# Designing a nanobody against a YkgJ family protein

The target is a bacterial YkgJ family cysteine cluster protein, and the sequence used here may be a single domain of it. The binding site centres on a helix that mixes charged and greasy side chains, flanked by strands and loops. The binder is a nanobody of 118 residues.

Target sequence: MTRASRVTELPLLVGQLHSKLDAALSSSRARFAQVPTRCQSGCDACCHYPVQATLVEAYCVYRALDPGRMAAVRAYRDAYLARLDERGEPQDEEAEALLAWGLPCPLLEGGRCTAYETRPIACRACHSYSDPALCNQVRANVLRDPGSREVAVQALELAIELEVAVSLPHRTTLLPFLLYALDREPGDSPEAKLSSLSYKLR

Starting nanobody: QVQLVETGGGLVQPGGSLKLSCAASGSIPRINFMGWYRQAPGKQRELVATMNRRGTYTSEDSVKGRFTISRDNAKNTVYLQMNSLKPEDTAVYYCNAIVIDWLVNDYWGQGTQVTVSS

Residues are numbered sequentially along each chain, without an antibody numbering scheme. Every structure and outcome here is a computed prediction, and none has been tested in the lab.

In the starting model, the nanobody's CDR3 loop lies across Val153, Leu156 and Ile160 of the target helix. CDR1 and CDR2 meet the target's acidic Glu157 and Glu161. Each candidate makes one or two replacements in the running best and is compared with it.

1. Q: What does Trp102Tyr/Val104Ile do in CDR3? A: The candidate ranks worse, so the starting design remains the running best. Trp102 rests against the target's Ser148 and Arg149, while the smaller tyrosine meets Arg144 and Arg149. Ile104 keeps valine's contacts with target Leu156, Ile160 and Thr172 and shows a backbone hydrogen bond to Gln52. The smaller ring may cover its patch less well, but the two replacements cannot be judged separately here.

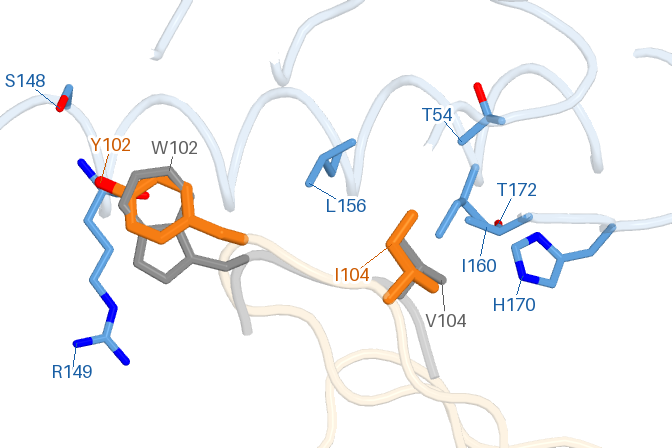
Trp102Tyr/Val104Ile near target Ser148, Arg149, Leu156, Ile160 and Thr172, with old side chains in gray, new ones in orange and target residues in blue. Each close-up shows one of several predicted models, with close polar atoms joined by dashes; the text follows the consensus of the predictions, so the two can differ.

2. Q: How does the neighbouring CDR3 pair Leu103Phe/Val104Ile fare? A: It ranks worse and is dropped. Phe103 keeps leucine's contact with the target's Gln52 and also reaches Ala97. Ile104 again makes the backbone hydrogen bond to Gln52, but no longer touches target Ile160. Perhaps the bulkier pair settles less closely against the helix.

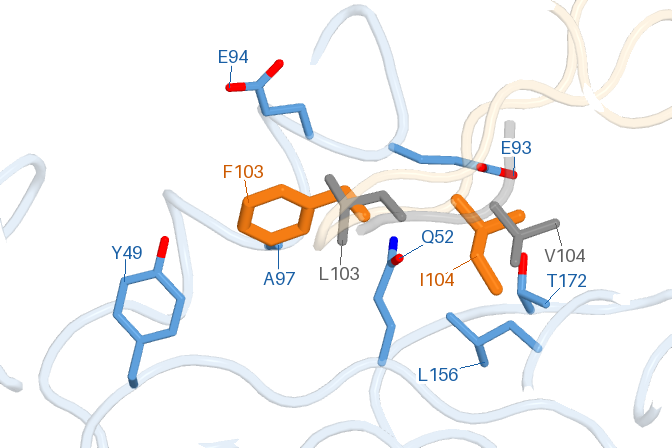
Leu103Phe/Val104Ile with target Gln52, Ala97, Leu156 and Thr172.

3. Q: What happens with Phe33Met/Asp106Ser, in CDR1 and CDR3? A: The pair is predicted to destabilize the complex and is set aside. Phe33 lies over the target's Glu157, Ile160 and Glu161, whereas methionine misses Glu161. Asp106 only grazes target His170, and serine only grazes Glu93. Elsewhere, the binder's Leu47 gains contact with target Val164, while its Arg53 loses a salt bridge to Glu157. A flat ring may cover this stretch of helix better than a flexible chain, though the serine could share the blame.

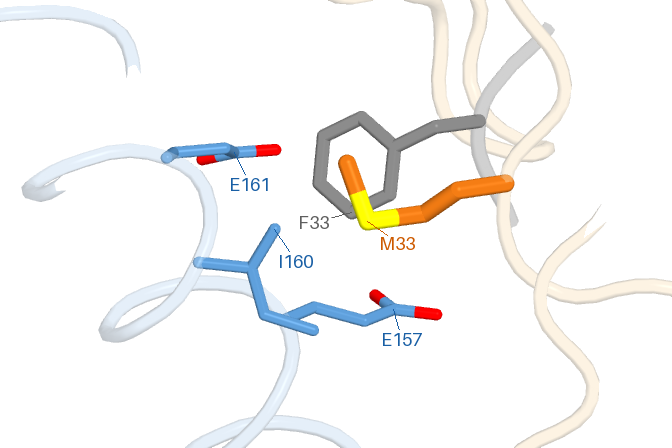
Phe33Met beside target Glu157, Ile160 and Glu161.

4. Q: What is the effect of Ile100Trp in CDR3? A: It ranks far worse and is discarded. Ile100 nestles among the target's Val153, Leu156, Glu157 and Ile160, in the middle of the site. With tryptophan, the model cannot place the nanobody reliably, so there are no new contacts to read. A likely explanation is that the large, rigid ring does not fit a space that suits a compact side chain.

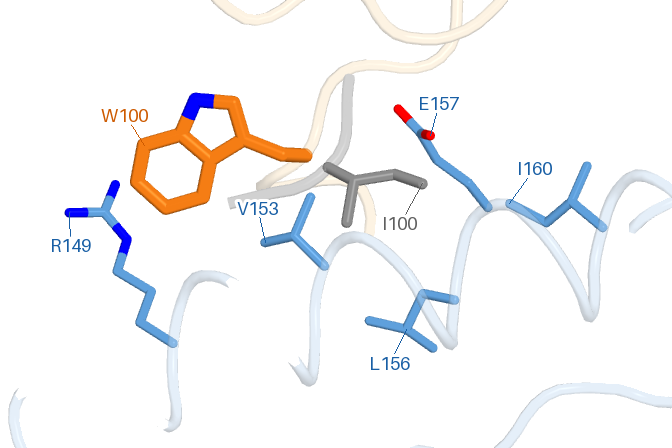
Ile100Trp laid onto the earlier design's pose, with target Val153, Leu156, Glu157 and Ile160.

5. Q: And Ile100Met, at the same position? A: This too ranks far worse and is not kept. Isoleucine's seat around target Val153 and Leu156 gives way to an uncertain binding arrangement. Methionine is hydrophobic and close to isoleucine in size, so bulk alone cannot account for both results at this position. Isoleucine's stiff, branched shape probably matters as well.

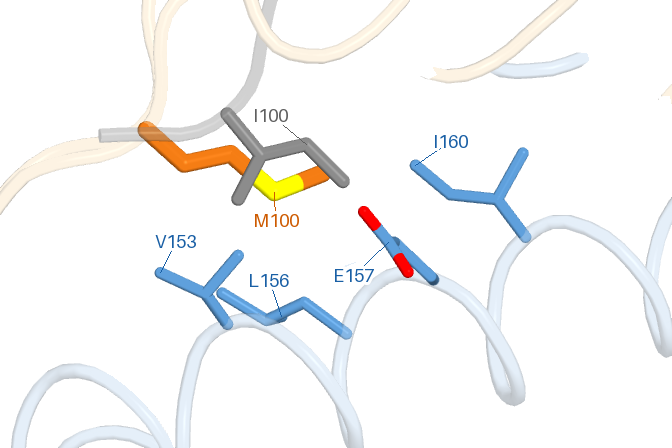
Ile100Met with target Val153, Leu156, Glu157 and Ile160.

6. Q: What comes of Asn32Ile/Leu103Asn, in CDR1 and CDR3? A: The candidate is predicted to destabilize the complex severely, and the starting design stays. Asn32 donates a hydrogen bond to the target's Glu157, and Leu103 leans on Gln52. After the replacements, no dependable pose emerges. An isoleucine side chain cannot hydrogen bond to a carboxylate, which is a plausible cost, but the change at 103 may also contribute.

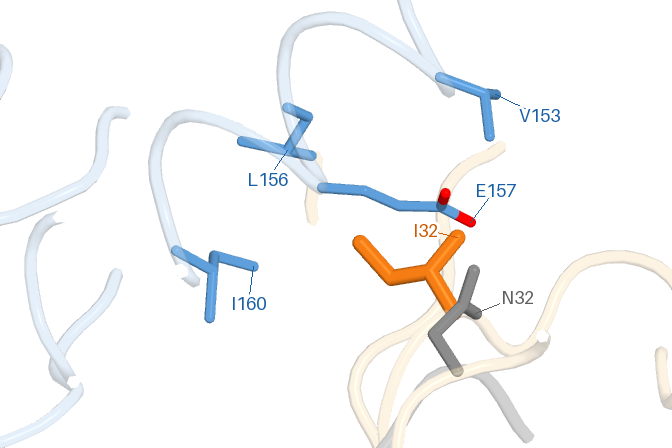
Asn32Ile near target Val153, Leu156, Glu157 and Ile160.

7. Q: How does Asp106Glu, late in CDR3, compare? A: It ranks better and becomes the running best. Glutamate keeps the negative charge and reaches one carbon farther. Both side chains merely brush the target's His170, so the contacts do not explain the gain.

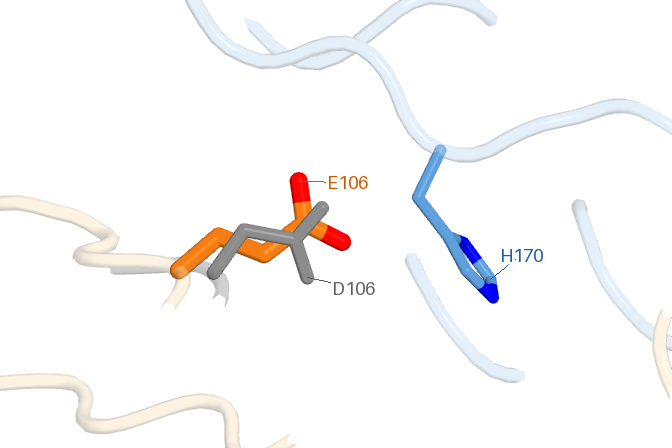
Asp106Glu beside target His170.

8. Q: What does Arg30Glu/Phe33Arg do to CDR1? A: The pair ranks far worse and is rejected. In the running best, Arg30 forms a salt bridge with the target's Glu150, and Phe33 covers Ile160 and the glutamates near it. The candidate has no trustworthy pose. Reversing the charge at 30 would set acid against acid, and arginine at 33 would put a charge by the hydrophobic Ile160. Either could be responsible.

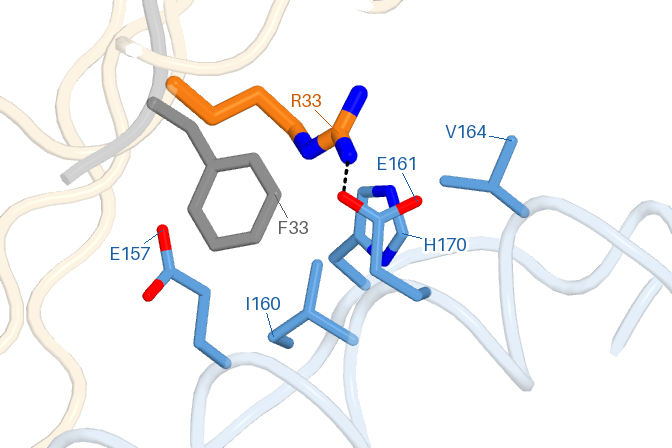
Phe33Arg with target Glu157, Ile160, Glu161 and Val164.

9. Q: Where does Leu103His/Val104Ile in CDR3 rank? A: It is predicted to stabilize the complex, and both replacements join Glu106 in the running best. His103 touches the target's Gln52 more lightly than leucine does. Ile104 keeps the backbone hydrogen bond to Gln52 that valine makes in the preceding design, holds on to target Leu156, Ile160 and Thr172, and adds His170. Its extra carbon may fill that space more fully. However, Val104Ile also appears in two candidates that rank worse, so the credit goes to this combination in this background.

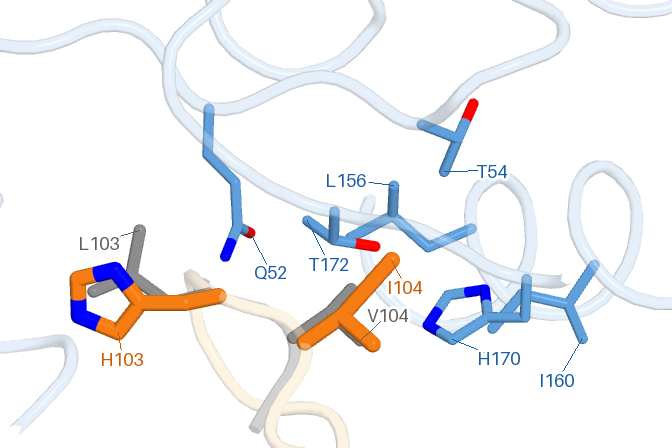
Leu103His/Val104Ile with target Gln52, Leu156, Ile160, His170 and Thr172.

10. Q: What follows from Arg54Phe/Glu106Asn, in CDR2 and CDR3? A: The candidate ranks better, and both replacements are carried forward. Arg54 gives up salt bridges to the target's Glu157 and Glu161, and phenylalanine finds no lasting contact in their place. The binder's Gln44 also leaves target Tyr199. Meanwhile, where Glu106 simply rests against target His170, Asn106 hydrogen bonds to both His170 and Glu93, with a backbone hydrogen bond to Glu93 as well. An amide can both donate and accept hydrogen bonds, which suits these partners. The new bonds may outweigh the lost bridges, although neither replacement is tested alone.

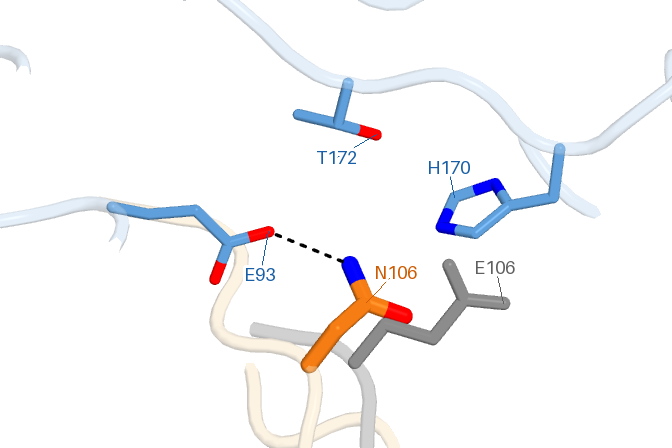
Glu106Asn with target Glu93, His170 and Thr172.

11. Q: What is the result of Asn32Asp/Ile104Tyr, in CDR1 and CDR3? A: It ranks far worse, leaving the running best unchanged. Asp32 puts a negative charge beside the target's Glu157, where asparagine offers a hydrogen bond. Tyr104 extends to target Ala53 and Thr54 and hydrogen bonds to the backbone of Leu156, but loses the backbone bond to Gln52. The whole nanobody shifts. Its Gln1 and Tyr37 pick up target Asp92 and His170 respectively, while Arg30 and Arg53 lose their salt bridges to Glu150 and Thr50 leaves Val164. Repulsion at 32, bulk at 104 or both may drive the move, and the added contacts evidently do not make up for it.

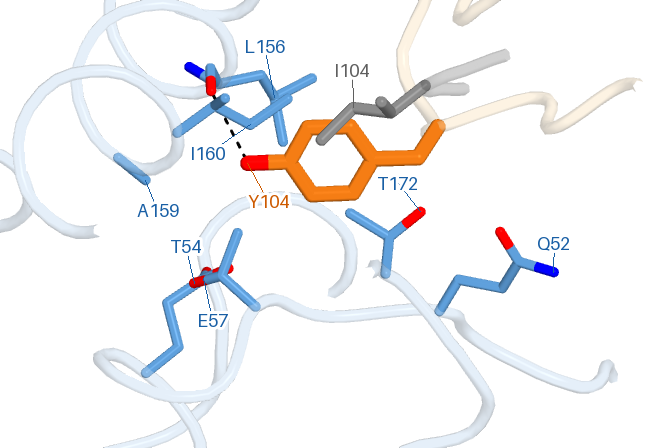
Ile104Tyr among target Gln52, Thr54, Leu156, Ile160 and Thr172.

12. Q: How does Trp102Phe/Asn106Ser play out in CDR3? A: The pair is predicted to destabilize the complex and is not adopted. Trp102 now lies against the target's Arg144 and Arg149, and phenylalanine retains only Arg144. Ser106 loses the hydrogen bonds to target Glu93 and His170 and just skims Glu93. A broad indole suits arginine side chains, and serine may be too short to span its partners, so both replacements could carry a cost.

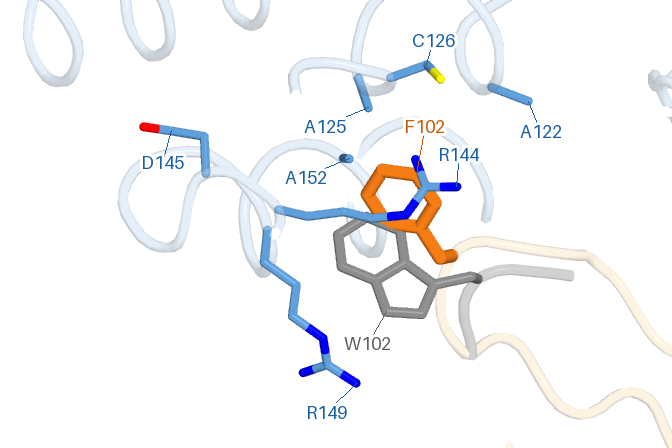
Trp102Phe near target Arg144, Asp145, Arg149 and Ala152.

13. Q: What does Ile104Lys do in CDR3? A: It ranks far worse and is dropped. Ile104 sits against the target's Leu156, Ile160 and Thr172, with its backbone bonded to Gln52. With lysine, the model settles on no reliable complex. Burying a charged amine against this largely nonpolar patch is probably too costly.

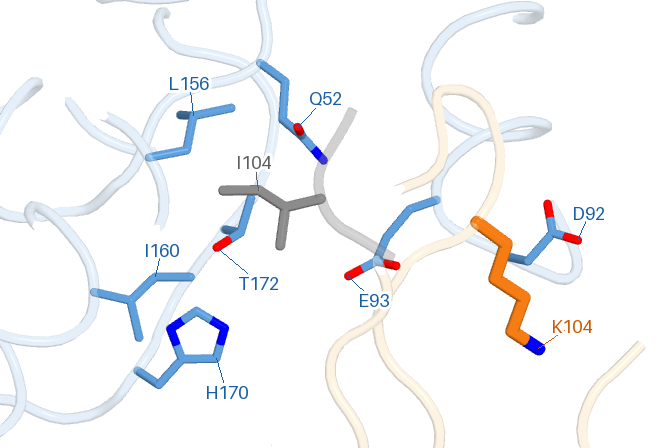
Ile104Lys laid onto the earlier design's pose, with target Gln52, Leu156, Ile160 and Thr172.

14. Q: How does Thr50Asp in CDR2 turn out? A: It is predicted to destabilize the complex sharply, so threonine stays. Thr50 touches the target's Val164, while aspartate makes no consistent contact. The binder's Asn106 gains a hydrogen bond to target Thr172, but Ile104 loses its backbone bond to Gln52. Threonine has a methyl group to offer a valine, whereas a carboxylate prefers water, which may unsettle the wider interface.

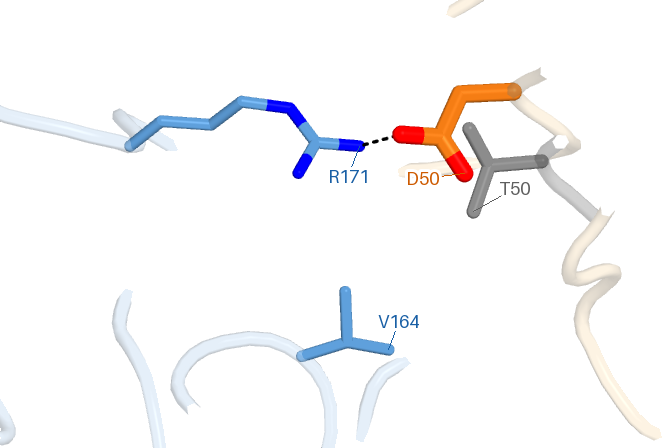
Thr50Asp near target Val164 and Arg171.

15. Q: What about Ile100Asn in CDR3? A: This candidate ranks far worse and is not retained. In the running best, Ile100 fits against the target's Val153, Leu156 and Glu157. Asparagine leaves the nanobody's placement unresolved, presumably because a polar amide is a poor partner for valine and leucine. Together with the tryptophan and methionine results, this suggests the position depends on both hydrophobicity and shape.

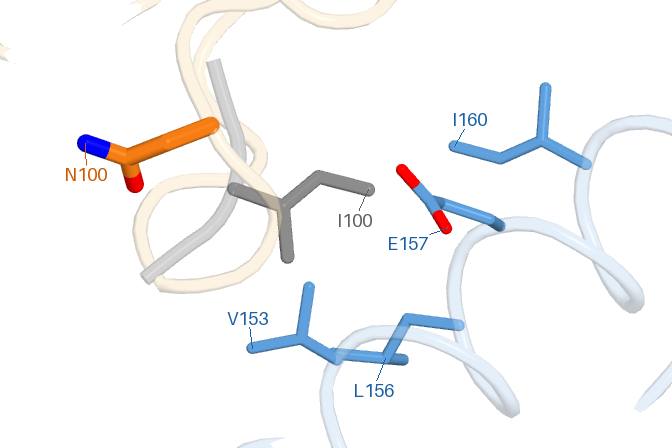
Ile100Asn laid onto the earlier design's pose, with target Val153, Leu156, Glu157 and Ile160.

The best design overall is candidate 10, which differs from the start by Arg54Phe/Leu103His/Val104Ile/Asp106Asn. It ranks far better than the starting nanobody, and its interface is predicted with confidence.

Final nanobody: QVQLVETGGGLVQPGGSLKLSCAASGSIPRINFMGWYRQAPGKQRELVATMNRFGTYTSEDSVKGRFTISRDNAKNTVYLQMNSLKPEDTAVYYCNAIVIDWHINNYWGQGTQVTVSS

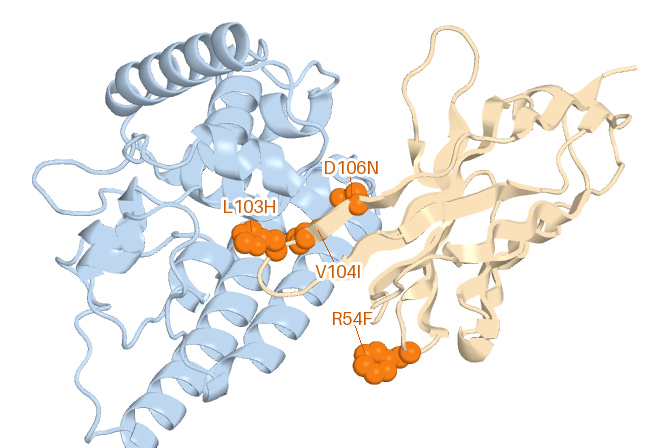
The whole final complex, with the target in pale blue, the binder in pale orange and the side chains that differ from the start as orange spheres.

## What this target wants from a binder

The predictions favor compact, branched hydrophobic side chains against the target's Val153, Leu156 and Ile160. The binder's Ile100 and Ile104 carry this core, supported by Ile98 and Phe33, while Thr50, Leu47 and Thr58 cover target Val164. The clearest evidence comes from single replacements, which argue against tryptophan, methionine or asparagine at 100, lysine at 104 and aspartate at 50.

Around the core, the models favor hydrogen bond donors and positive charges facing the helix's glutamates. The binder's Asn32 meets Glu157, Asn52 meets Glu161, Arg30 meets Glu150, and Arg53 meets both Glu150 and Glu157. Acids at 30 and 32 look best avoided, although each is tried only as part of a pair. Not every salt bridge is needed, since the best design does without Arg54.

At the edges, the predictions favor keeping the binder's Asp101 opposite target Arg149, the broad Trp102 ring against Arg144 and Arg149, and His103 by Gln52. At 106, they favor an amide able to link target Glu93 and His170. The preferences at 102, 103 and 106 rest largely on paired replacements, so they are less certain than those in the core.